The target is a PRD domain-containing protein from Selenomonas.

Target sequence: MMLDAQFDVDMPEDEAGFIAMHLIDAQLDLKQPMADKILHLIEEISNIVRRTCGIEFDKDSLPYYRFVTHLKFFAQRMFSGVNPPQDDVDEEMEAMVQKKYQRAHECVEKIAAFLARKYRYAVSGDEQFYLMIHIAKIIRKSQE

Starting nanobody, numbered sequentially along the chain: EVQLVESGGGLVQAGGSLRLSCVASGITLGSWPNAWYRQPPGNERDWVATIGTTLTVYADSVKGRFTVSRDNAKNTLYLQMNSLEPEDTATYYCWDAKKGIWGQGTLVTVSS

Computed backbone of the complex, before any changes:
Amino acid sequence: MMLDAQFDVDMPEDEAGFIAMHLIDAQLDLKQPMADKILHLIEEISNIVRRTCGIEFDKDSLPYYRFVTHLKFFAQRMFSGVNPPQDDVDEEMEAMVQKKYQRAHECVEKIAAFLARKYRYAVSGDEQFYLMIHIAKIIRKSQE
Amino acid sequence: EVQLVESGGGLVQAGGSLRLSCVASGITLGSWPNAWYRQPPGNERDWVATIGTTLTVYADSVKGRFTVSRDNAKNTLYLQMNSLEPEDTATYYCWDAKKGIWGQGTLVTVSS
């Protein structure tokens, strides 16, 4: 069943919710309950990153904006049942990145386990790889 | 060419045990997470257990009764299921994160 288009979604007025809702609404053709589910998932994943990596987000930074944007598209695919993207990422590069960014790798494994447990969603290696890259950049930014 | 083949399912009485196997071909297990899922009759597929590189985790409903493991020499994922209950009746699926692929499933029926 195709989703009905519904762009007339109330925007939250607070600054923290404004950026996330703005990104979500610009890309979604969904009812208000779907936008709320996506926002909630972004919050849940962000909390796992913060706690696991022991960091604070710089919410004005480009890495944070890109991380949230990536989570939005990820959540949209997850809740809409769209197949995960497949990528040609070289196996040697994947292994190298996993080894180089072990903190991000641990964090992504916790995120994947959380999504499997709560949402019954099987996060593919390609999805975990790209999450790991974004989280690695967040960790790097937090150390500046 | 890449495939996962589950085996070891069957009919067992409540309180019994089964060991499921999932043999991978065309891919080497171990560098990305592997998992077991199950689909009870008339229900959606549900997560059972994940074995990753940094963690091993279980659904609350199977914790303490089920154990996931991998044998790299045999390229095989296992699920040891003990103290089986009728609610464990389902088709069990092996999953590989690297390729995002599923096995065909093996049926486990637990009779009371």

All structures and binding effects described here are computed predictions, not measurements.

The first variant, P33R/T53E/G100F, leaves predicted affinity about the same. In CDR1, R33 adds hydrogen bonds to target Q128 and the V123 backbone, while F100 in CDR3 settles against target P84, A122 and S124. However, E53 in CDR2 loses threonine's side-chain hydrogen bond to target E109, and binder W32 loses target F129. The gains and losses may cancel, and the starting design remains the baseline.

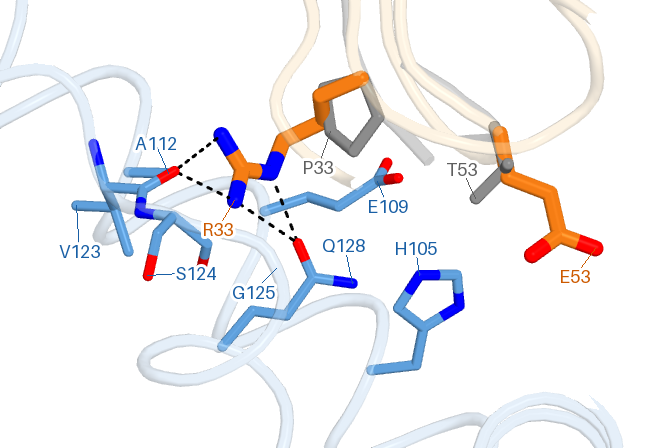
P33R/T53E near target H105, E109, V123 and Q128, with old side chains gray, new ones orange and target residues blue. Here and below, any dashes link polar atoms that lie close in one sampled model; the text goes by what most predictions agree on, which may be fewer bonds.

S31I, in CDR1, weakens predicted binding. Isoleucine keeps serine's backbone hydrogen bond to target Q98 and adds contact with target E91, but binder K98 stops packing against that glutamate. This exchange does not clearly explain the decline.

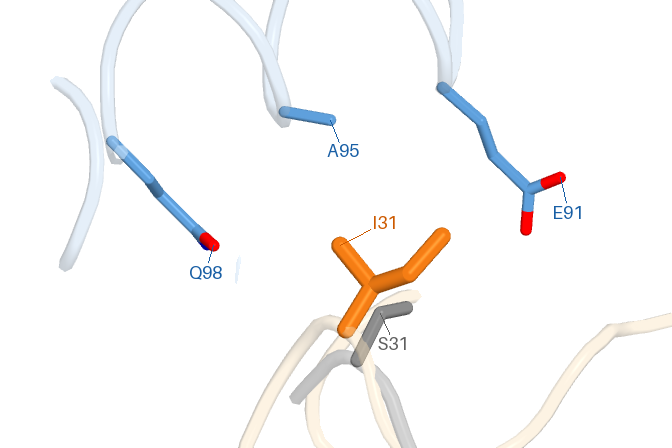
S31I beside target E91, A95 and Q98.

With G52V/T54Y/A97P, predicted affinity is much lower, and no reliable bound structure emerges. In the baseline, CDR2 residue G52 grazes target E109, T54 hydrogen-bonds to it, and A97 in CDR3 forms a backbone-to-backbone hydrogen bond with target G125. Proline could disrupt that bond and valine could crowd CDR2, but the effects cannot be separated.

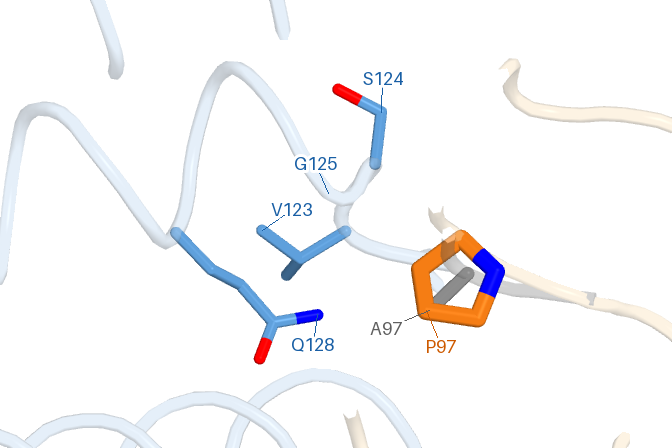
A97P near target V123, S124, G125 and Q128.

S31N/G52N/W95Y makes predicted binding much weaker, leaving the binder's placement uncertain. Tyrosine may not cover target V123 and its neighbors as the larger W95 in CDR3 does. The loss of binder G52, shared with the previous variant, is another possible cause.

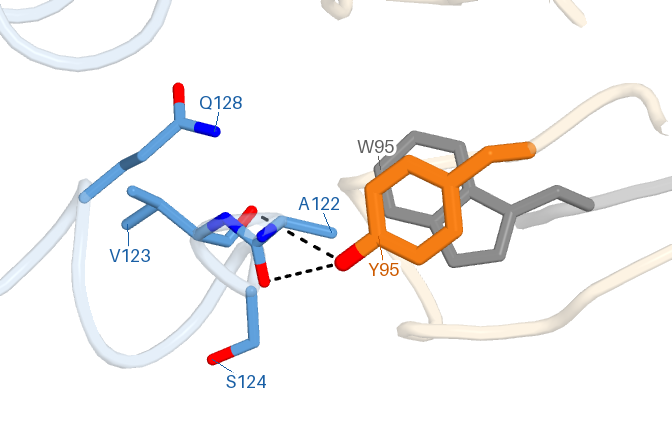
W95Y beside target A122, V123 and S124.

For P33L/G52N/V57L, predicted affinity is again far lower, with no dependable complex to inspect. Binder P33 originally rests on target E109 and Q128, and binder V57 only brushes target A113. All three replacements add bulk, which this part of the interface may not accommodate.

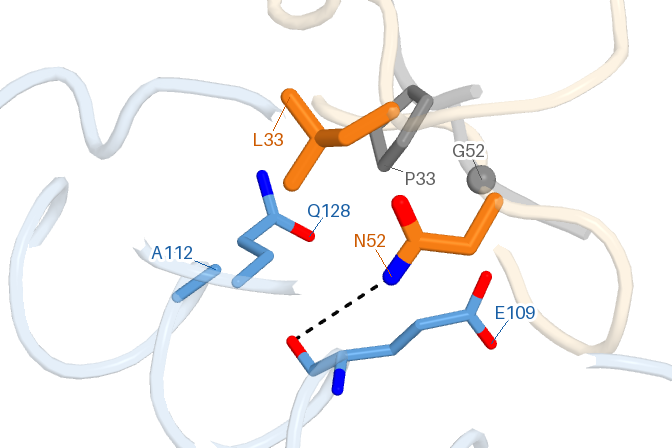
P33L/G52N near target E109, A112 and Q128.

T28S/P33V/T53K gives stronger predicted binding and becomes the baseline. V33 keeps proline's contact with target E109 but releases Q128. K53 trades threonine's side-chain hydrogen bonds to target H105 and E109 for one to Q98, and its positive charge may suit this acidic surface. Binder W32 now reaches target M132, perhaps because valine lets CDR1 settle differently, and binder K98 hydrogen-bonds to the target V89 backbone. S28 only skims target E91, though no mutation's share is isolated.

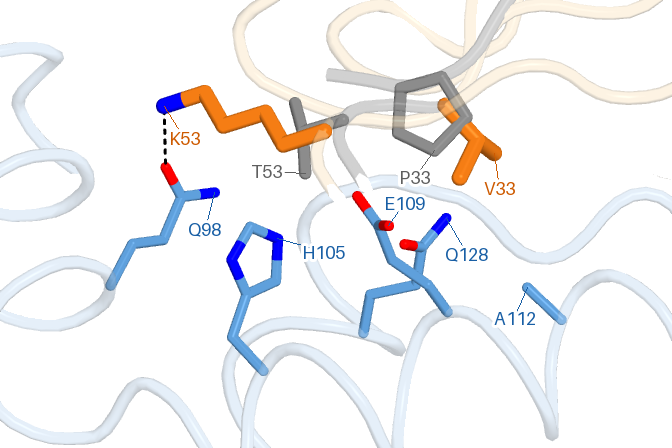
P33V/T53K among target Q98, H105, E109 and Q128.

Predicted binding is much weaker with G52N/K53N/K99H. There is no trustworthy pose, so the fate of the bond between K53 and target Q98 is unknown. Removing two lysines may hurt against an acidic surface, although K99 hardly meets the target, and the binder again loses G52.

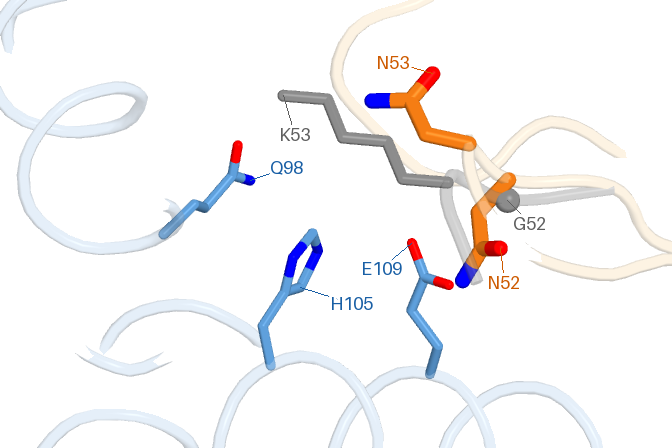
G52N/K53N laid onto the baseline's pose, near target Q98, H105 and E109.

S31Q/V33I/G52N lowers predicted affinity sharply and yields no reliable docking. The contacts of S31 with target Q98 and V33 with target E109 could both be disturbed. Still, every variant that replaces G52 fares this way, suggesting that CDR2 needs glycine's small size or backbone freedom beside target E109.

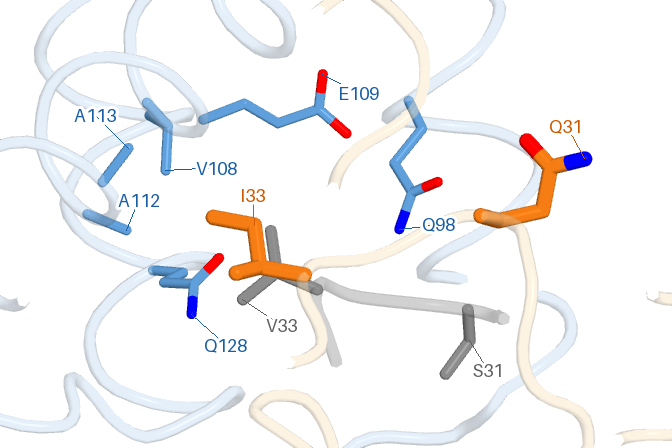
S31Q/V33I near target Q98, E109, A112 and Q128.

S31L raises predicted affinity and joins the baseline. Leucine retains the backbone hydrogen bond to target Q98 and lies against target E91, E94 and A95, where serine makes no packing contacts. It probably covers the alanine and the nonpolar stems of the glutamates. Since isoleucine weakens predicted binding in the starting design, side-chain shape or the surrounding mutations seem to matter as well as hydrophobicity.

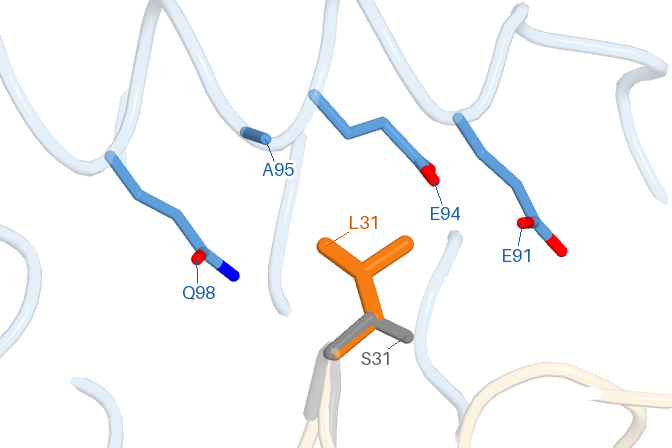
S31L beside target E91, E94, A95 and Q98.

With W32Q, predicted binding is far weaker. Glutamine preserves the hydrogen bond to target E94 but loses tryptophan's packing against target E94, Q98, G125, Q128, F129 and M132. New hydrogen bonds from binder S28 to target E91 do not compensate. This single mutation points to the broad aromatic ring as an anchor against the target's helices.

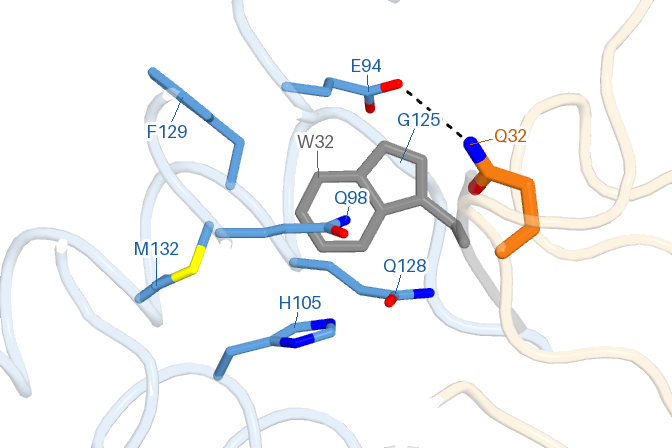
W32Q among target E94, Q98, Q128, F129 and M132.

L31S/V33P/K53T restores three starting residues, and predicted affinity is much lower. T53 regains its hydrogen bonds to target H105 and E109, and P33 its contact with target Q128. Meanwhile, leucine's packing and lysine's bond to target Q98 disappear, and binder W32 loses target M132. The recovered contacts appear to be worth less than those surrendered.

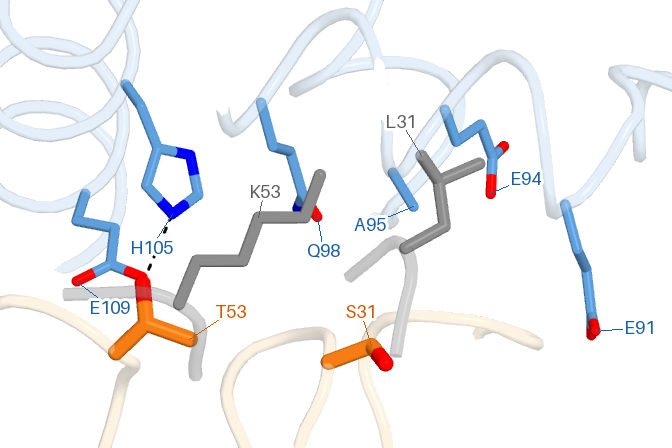
L31S/K53T near target E91, E94, Q98, H105 and E109.

Predicted binding is essentially unchanged by T54F/L55Q/W95I, so the baseline stands. F54 gives up threonine's side-chain hydrogen bond to target E109 and adds packing on H105. Q55 swaps leucine's packing on target E109 and K110 for a backbone hydrogen bond to E109, while I95 keeps target A122 but loses V123 and S124. A useful aromatic ring may be offsetting lost packing elsewhere, or all three positions may simply be tolerant.

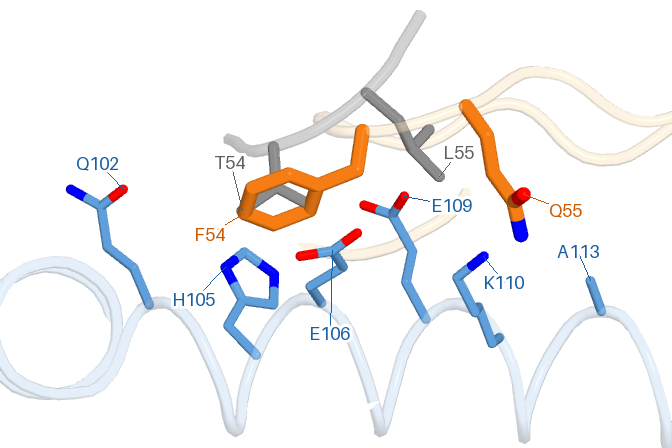
T54F/L55Q beside target H105, E106, E109 and K110.

T50R alone makes predicted affinity much lower, and the binder can no longer be placed with confidence. T50, in CDR2, sits just within reach of target A116. A long, charged arginine probably fits poorly against the small nonpolar patch formed by target A112, A113 and A116.

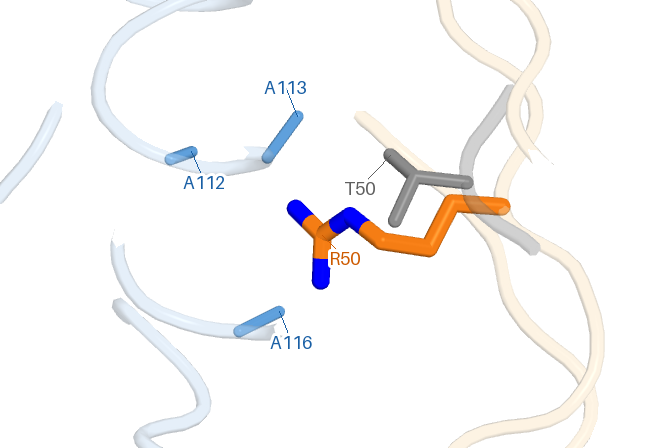
T50R near target A112, A113 and A116.

V33P/L55I/T56I leads to much weaker predicted binding. I55 preserves leucine's packing on target E109 and K110, and neither residue at binder position 56 makes lasting contact. P33 regains target Q128, while binder W32 again loses target M132. That recurring pattern makes proline the likeliest cause, although it is not tested alone.

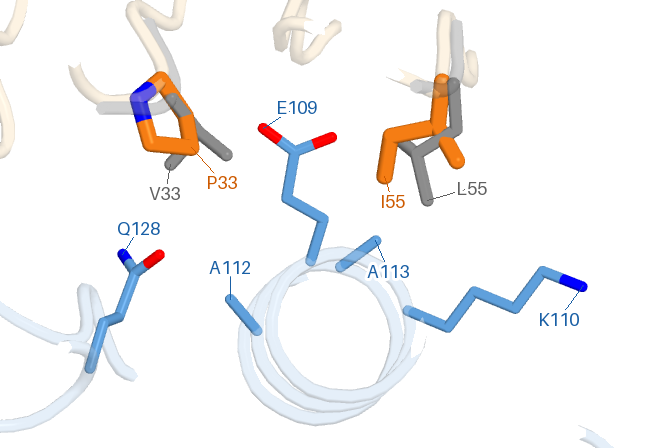
V33P/L55I near target E109, K110, A112 and Q128.

With L31I/T54Y/T56I, predicted affinity is higher, and all three mutations are kept. Y54 loses threonine's side-chain hydrogen bond to target E109 but retains the backbone one, and extends its packing from target E106 and E109 to Q102 and H105. Binder W32 also gains target H105. I31 loses leucine's contact with target A95, binder K53 loses its bond to target Q98, and I56 makes no stable contact. Tyrosine's wider coverage is a plausible source of the gain, and its acceptance here suggests that the earlier G52V/T54Y/A97P result owes more to the other two mutations.

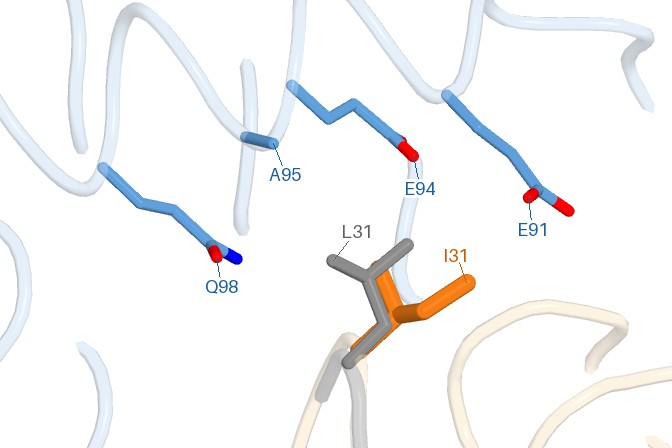
L31I beside target E91, E94, A95 and Q98.

This last variant is the best overall. It carries T28S/S31I/P33V/T53K/T54Y/T56I relative to the start, with a confidently modelled interface and much stronger predicted binding.

Final sequence: EVQLVESGGGLVQAGGSLRLSCVASGISLGIWVNAWYRQPPGNERDWVATIGKYLIVYADSVKGRFTVSRDNAKNTLYLQMNSLEPEDTATYYCWDAKKGIWGQGTLVTVSS

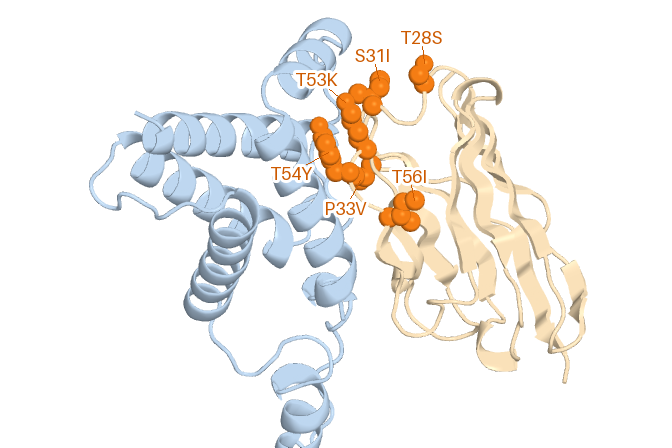
The final complex, with the target pale blue, the binder pale orange and side chains that differ from the start as orange spheres.

The predictions favor a binder that spreads aromatic and aliphatic side chains over the target's helices. Binder W32 is the clearest requirement, with valine beside it at 33. At binder position 31, leucine has direct support, whereas isoleucine is unfavorable in the starting design but present in the best one. In CDR2, the favored combination is K53, Y54 and L55 along the target helix from Q102 to K110, with backbone hydrogen bonds to target E109. Side-chain hydrogen bonds to that glutamate appear dispensable.

Around this core, the best design has salt bridges from binder D46 to target R120 and from binder K98 to target E94, plus the backbone bond between binder A97 and target G125. Binder W47 covers target A116 and R117, and binder W95 and W102 meet target A122. None of these is tested alone, and isoleucine at 95 is tolerated in one combination.

On the evidence of single mutations, the predictions disfavor glutamine at binder position 32 and arginine at 50. From combined mutations, and so with less certainty, they also argue against replacing binder G52, restoring proline at 33 and possibly introducing it at 97.